The starting design is a 71-residue helical minibinder modelled against a 4Fe-4S ferredoxin-type domain-containing protein from Chloroflexota. All structures and binding effects described here come from prediction, not laboratory measurement.

Target: MKQIKVDVEKCTGCGQCALTCSFKNVDKFELNQSNIRIIQWEDICLSVPSLCQQCSDTPCIVSCPTEAISVNSATGAIIIDTDLCTQCYECQEACRYQVIHTTLDGYPLTCDLCGGTPKCVAVCFPGALRFEEIHDAEKEPFKVLASILSDRASGKLVSPPAELSSRSVT

Starting binder: DEFPEKNIDGRIKFAKELSKKQFFEYFKQYFKQFKKNRKKYSSGKNYYKRLVAIFHFIIMYIIYIKYLIEN

Co-folded model of the target and the binder:
């Protein structure tokens, strides 16, 4: 099952991925309708893409009271069934990384991997985004992004990547 | 460190999905973000990132002009 892997050291913060994603979602360049977003910390000169980490324990799914959230068996992407969704947003609160956003119609906005051909990867000129098979040892770049997003979501001070690569992340 | 040719292909493919008006809007939004990011220039590693972002902006502008001439 392929996932979007991120090498945070290669991200230039250009935002092309977010523009492309918003266009896929709403046929307009509206960054608040993008699943992937660039998060910036100017004081440490860090820019990273924020996106669904495709968690194996799926806290968003577990939290949903109407079972409106599932995993696409073909792609591994998180899917929202708007017929079942009550717009309670328990999934947004459950997400460790705060990467579930809101559609114009008030539903949870989640990454569908563009059906298995992620457009954000296709336009990432520095190669910071890669769509690759997951092996047993997730490499340090993926763990670094997850740690950055988790620290941000919990209100913690975000550390530079070099410090995070020496830190255990569960 | 180099700008891989395959990433250019993905950007060209996306550009071809757009009308001329949509491509202009895409370019306008990209330039707006590029202006915002130019002030993040500070260290040796960020120096290289800024050079890469400038090069990417130039490439996207060339692609846009080529698209306008051919269509």

The binder's first two helices meet a target surface formed by Gln16, Leu19, Thr20, Phe23 and Phe29. Its third helix lies against target Thr12 and Phe125. Each variant is compared with its parent, the best design up to that point.

Gln33Tyr replaces a second-helix residue that touches target Leu19. The variant is flagged as probably binding more loosely than the parent. The tyrosine keeps Leu19 and adds target Cys14, Gly15 and Leu31, so the extra contacts do not explain the loss.

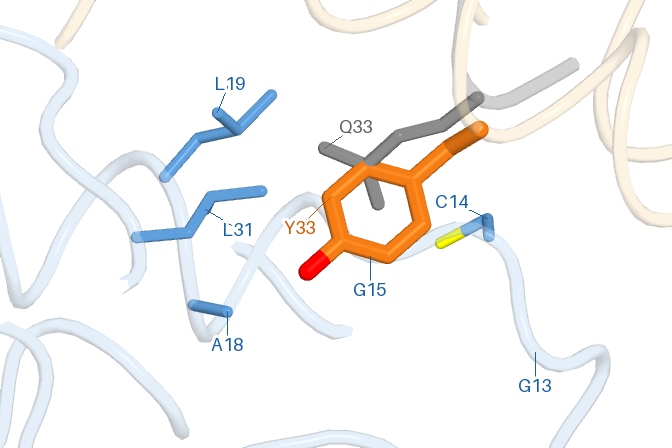
Gln33Tyr near target Cys14, Gly15, Leu19 and Leu31, with the old side chain gray, the new one orange and target residues blue. These views use one predicted model apiece and draw its polar contacts as dashes; the text follows the consensus of the predictions, so the two can differ.

Ala53Leu enlarges a third-helix residue that only grazes target Thr12. The model expects improved binding, and the mutation is kept. Leucine packs against Thr12, probably filling space that alanine leaves open, while binder Gln33 gains contact with target Cys14.

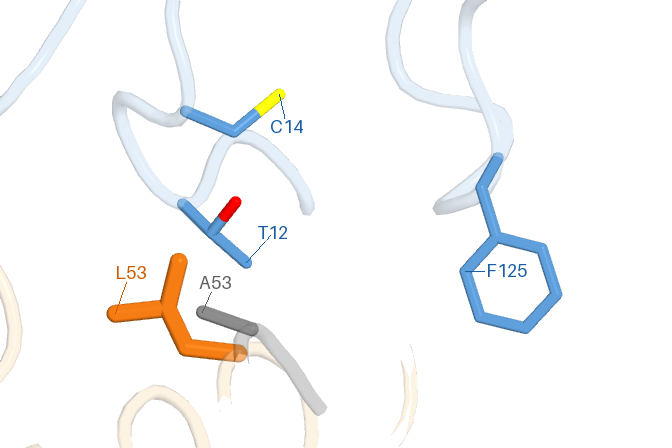
Ala53Leu with target Thr12, Cys14 and Phe125.

His56Glu changes a third-helix residue that hydrogen-bonds to target Gln16 and touches target Phe125. This should make binding tighter, and the variant becomes the parent. Glutamate hydrogen-bonds to target Thr12 and packs against Cys14, Phe125 and Pro126. Its flexible chain and polar tip may fit between these two target loops better than a rigid ring does.

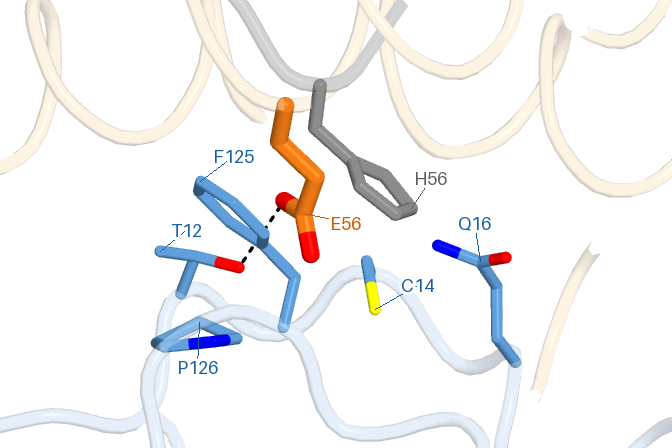
His56Glu among target Thr12, Cys14, Gln16, Phe125 and Pro126.

Pro4Tyr alters a first-helix position with no stable target contact. The predicted outcome is a wash, and the parent stays. Tyrosine finds no lasting partner either, which likely explains the indifference.

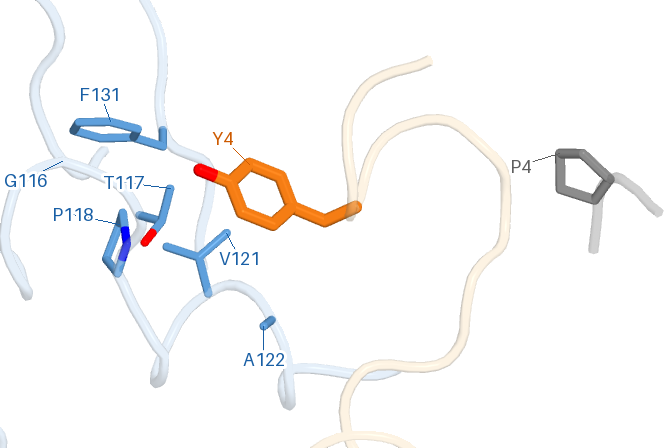
Pro4Tyr near target Pro118, Val121 and Ala122, with the old binder overlaid on the new pose.

Tyr41Leu+Asn46Val changes two residues that touch target Cys45; Tyr41 also packs on target Thr12 and hydrogen-bonds to its backbone. The pair compromises predicted affinity and is dropped. Both new residues still touch Cys45, but leucine has no hydroxyl and loses Thr12. That is a plausible cause, although neither mutation is tested alone.

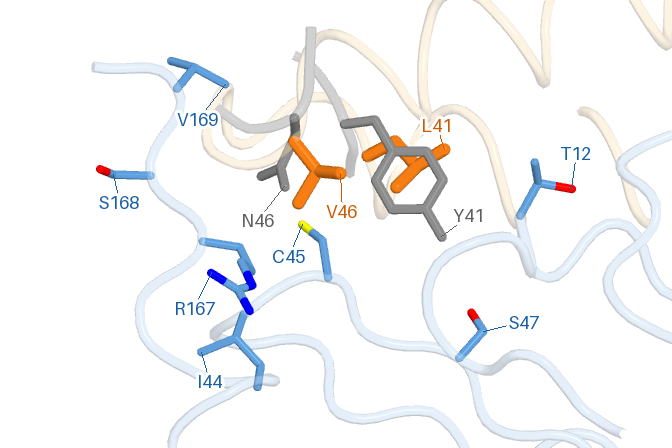
Tyr41Leu+Asn46Val beside target Thr12 and Cys45.

Lys45Arg+Glu56Ala combines a loop residue that brushes target Arg167 with the glutamate spanning target Thr12, Cys14, Phe125 and Pro126. Predicted binding is far looser than the parent's, and the pair is rejected. Arg45 has no stable contact, Ala56 retains only Phe125, and binder Asn37 loses its hydrogen bonds to target Thr12 and Gln40. Truncating position 56 is the likelier cause, though the arginine may contribute.

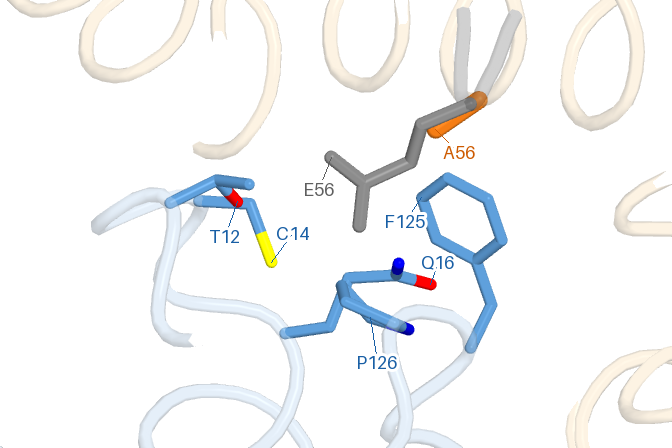
Glu56Ala with target Thr12, Cys14, Phe125 and Pro126.

Lys49Leu replaces a third-helix residue that hydrogen-bonds to the backbone of target Cys11. The model expects essentially unaltered binding, so lysine stays. Leucine packs on target Lys10 instead, suggesting that the hydrogen bond is dispensable or offset by other contacts.

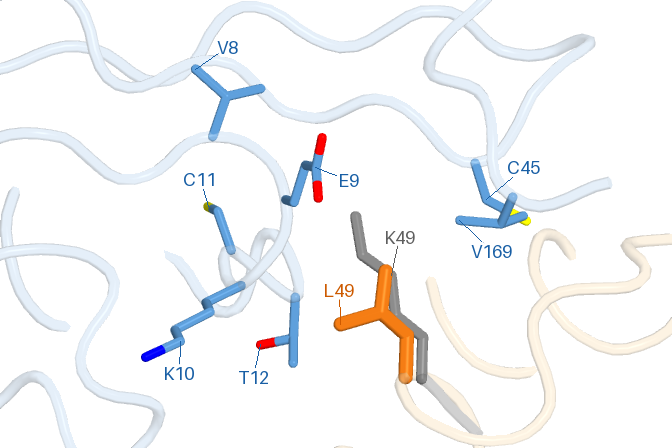
Lys49Leu beside target Lys10 and Cys11.

Tyr30Trp+Leu53Tyr changes a second-helix residue packed on target Cys14 and Gln16, and a leucine that now only skims target Thr12. Binding should be little different, and the parent is retained. Trp30 makes only glancing contacts and Tyr53 no steady ones, so the added bulk apparently goes unused.

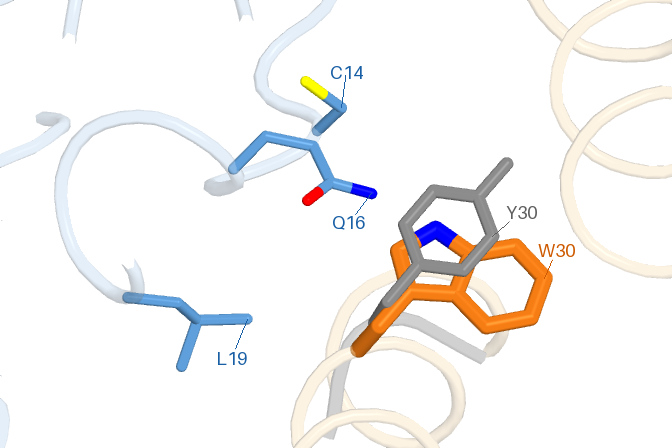
Tyr30Trp near target Cys14, Gln16 and Leu19.

Glu56Thr swaps the residue bridging the target's Thr12 and Phe125 loops, this time alone. The computed result is a loss, and glutamate remains. Like alanine, threonine touches only Phe125, and binder Asn37 again loses its bonds to target Thr12 and Gln40. Polarity without sufficient reach appears inadequate here.

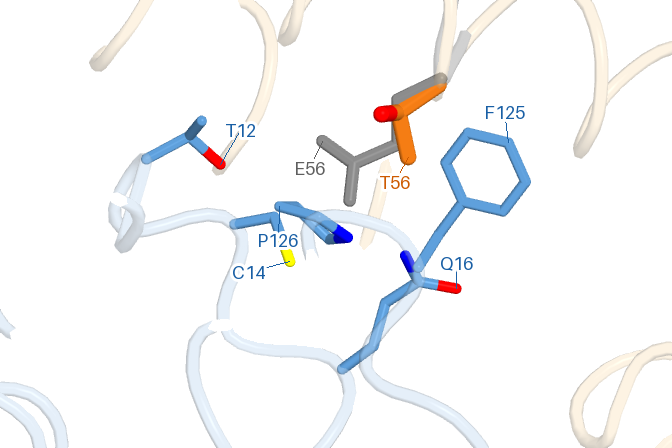
Glu56Thr with target Thr12, Cys14, Phe125 and Pro126.

Arg11Ile+Ile59Met changes a first-helix residue touching target Val123 and Phe125, and a third-helix residue touching Phe125. The pair boosts predicted affinity and is carried forward. Ile11 packs on Val123 and Met59 on Phe125, while binder Asn7, Ile8 and Phe14 gain contacts with target Cys124, Phe125 and Val123, respectively. Removing a charge may let the first helix settle onto this nonpolar patch, but the two effects cannot be separated.

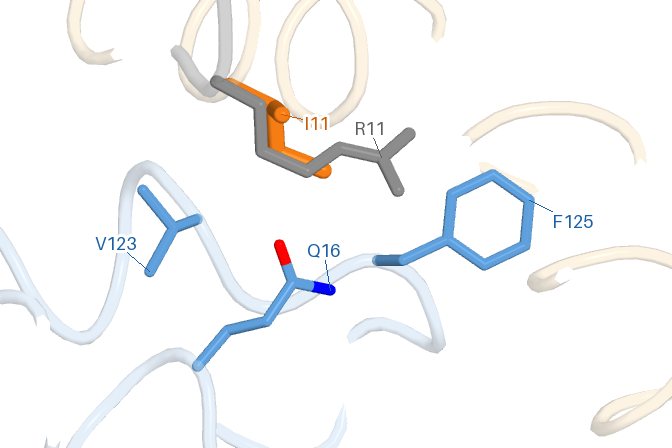
Arg11Ile beside target Val123 and Phe125.

Tyr30Ser removes the ring resting on target Cys14 and Gln16. The variant is flagged as probably looser and is discarded. Serine hydrogen-bonds to Gln16 but loses the packing, and binder Gln33 and Asn37 each lose a contact with the same target loop. Since tryptophan is tolerated in the earlier pair, a large side chain may help brace this region.

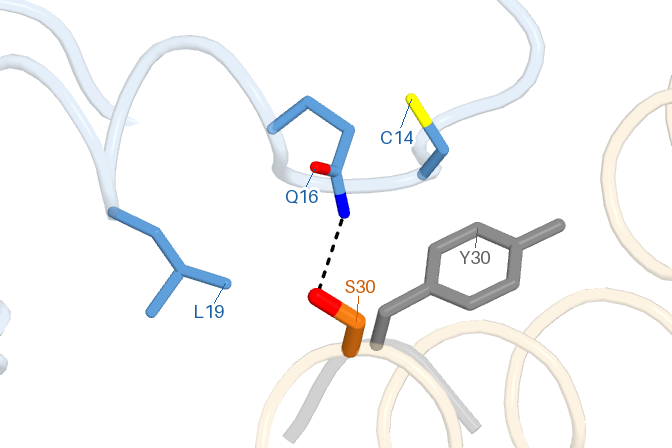
Tyr30Ser near target Cys14, Gln16 and Leu19.

Glu17Asp shortens a first-helix residue whose initial salt bridge to target Lys119 has faded to a marginal contact. The model expects much the same binding, and Glu17 stays. Aspartate has no stable partner, but there was probably little to lose.

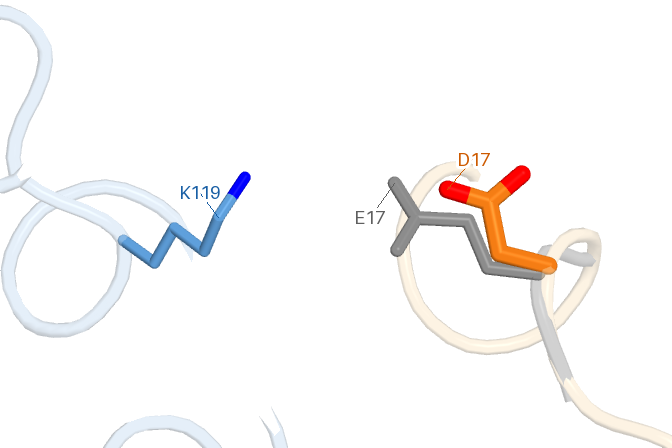
Glu17Asp and target Lys119.

Phe3Ser+Asn7Ala+Asn37Gln involves three sites. Phe3 has no steady contact, Asn7 hydrogen-bonds to the backbone of target Cys124, and Asn37 bonds to target Gln40 and the backbone of Thr12 and Gly13. Together the mutations should tighten binding, and all three are adopted. Ser3 remains free of the target, and Ala7 packs on target Phe125. Gln37 keeps the Thr12 bond, packs on Gly13 and reaches target Ser47. The longer amide and the added nonpolar contact may both help, but neither is isolated.

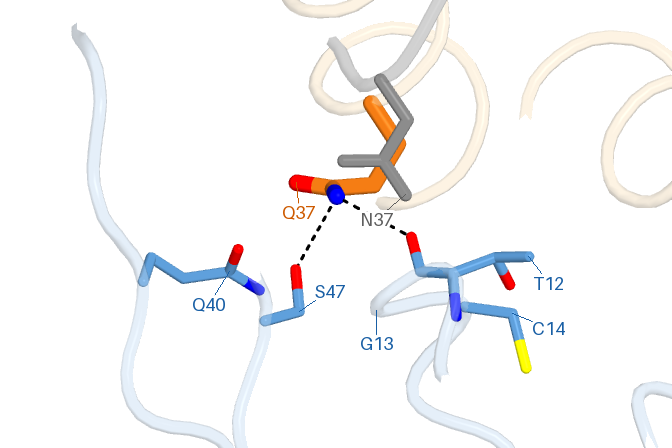
Asn37Gln with target Thr12, Gly13, Gln40 and Ser47.

Pro4Tyr+Lys36Arg+Leu53Ile changes a proline that now touches target Phe125, a second-helix lysine without stable contacts, and the leucine on target Thr12. The predicted outcome is roughly even, leaving the parent in place. Tyr4 and Ile53 keep those partners, and Arg36 forms a salt bridge with target Glu42. Binder Tyr41 loses Thr12, however, possibly cancelling any benefit.

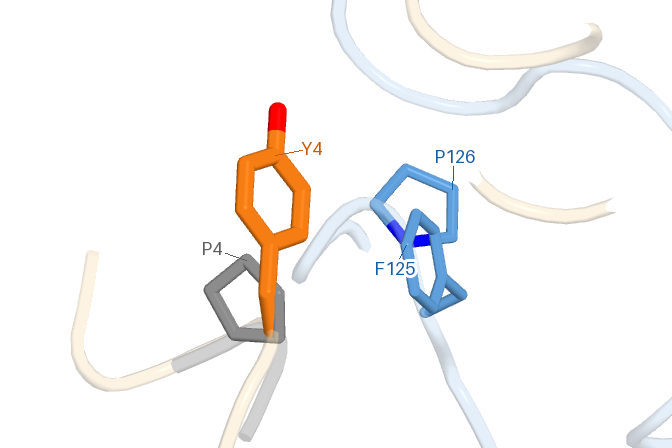
Pro4Tyr beside target Phe125 and Pro126.

Lys36Met+Gln37Asp+Phe55His alters the same unengaged lysine, the glutamine bonded to target Thr12 and Ser47, and a third-helix ring on target Phe125. The combination weakens predicted affinity and is not kept. His55 still touches Phe125, but Met36 and Asp37 have no steady contacts. Aspartate is shorter than glutamine and cannot donate a side-chain hydrogen bond, which may account for the loss, although the other mutations could share in it.

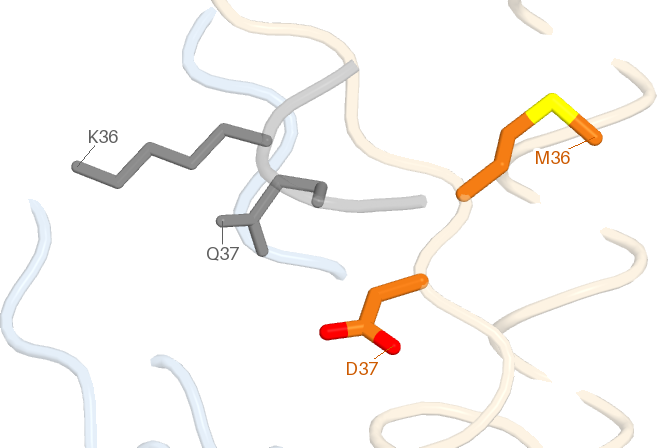
Gln37Asp and Lys36Met with the old binder overlaid on the new pose, where no target residue is close enough to be drawn.

The best design overall carries Phe3Ser+Asn7Ala+Arg11Ile+Asn37Gln+Ala53Leu+His56Glu+Ile59Met. It is predicted to bind far better than the starting design, with a confidently modelled interface.

Final binder: DESPEKAIDGIIKFAKELSKKQFFEYFKQYFKQFKKQRKKYSSGKNYYKRLVLIFEFIMMYIIYIKYLIEN

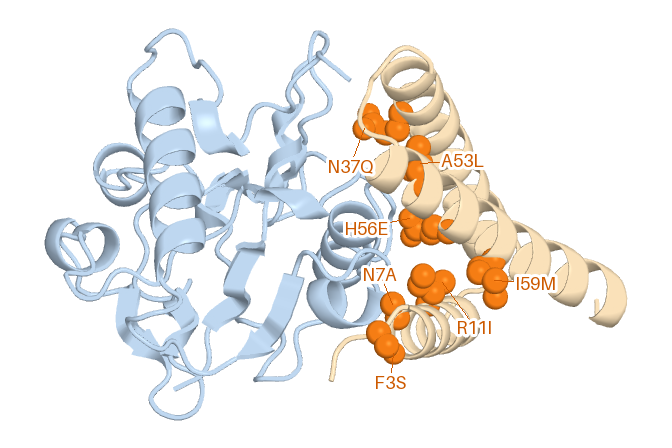
The final complex, with the target pale blue, the binder pale orange and side chains that differ from the start shown as orange spheres.

The predictions favor a binder that combines nonpolar packing with hydrogen bonds around the target's Thr12–Cys14 loop. Binder Phe14, Leu18 and Tyr26 cover the patch formed by target Leu19, Phe23 and Phe29, though these positions were never varied. Nonpolar binder residues at 4, 7, 8, 11, 52 and 55 surround target Val123 and Phe125.

Near the loop, the best-supported binder choices are glutamate at 56, which finally bonds to target Gln16 while packing on Cys14 and Phe125, an aliphatic residue larger than alanine at 53, and an aromatic ring at 30. An amide at 37 and tyrosine at 41 also appear useful, on evidence from combined mutations. The predictions disfavor short side chains at 56, serine at 30, tyrosine at 33 and possibly aspartate at 37, while the substitutions tried at 4, 17 and 49 make little difference.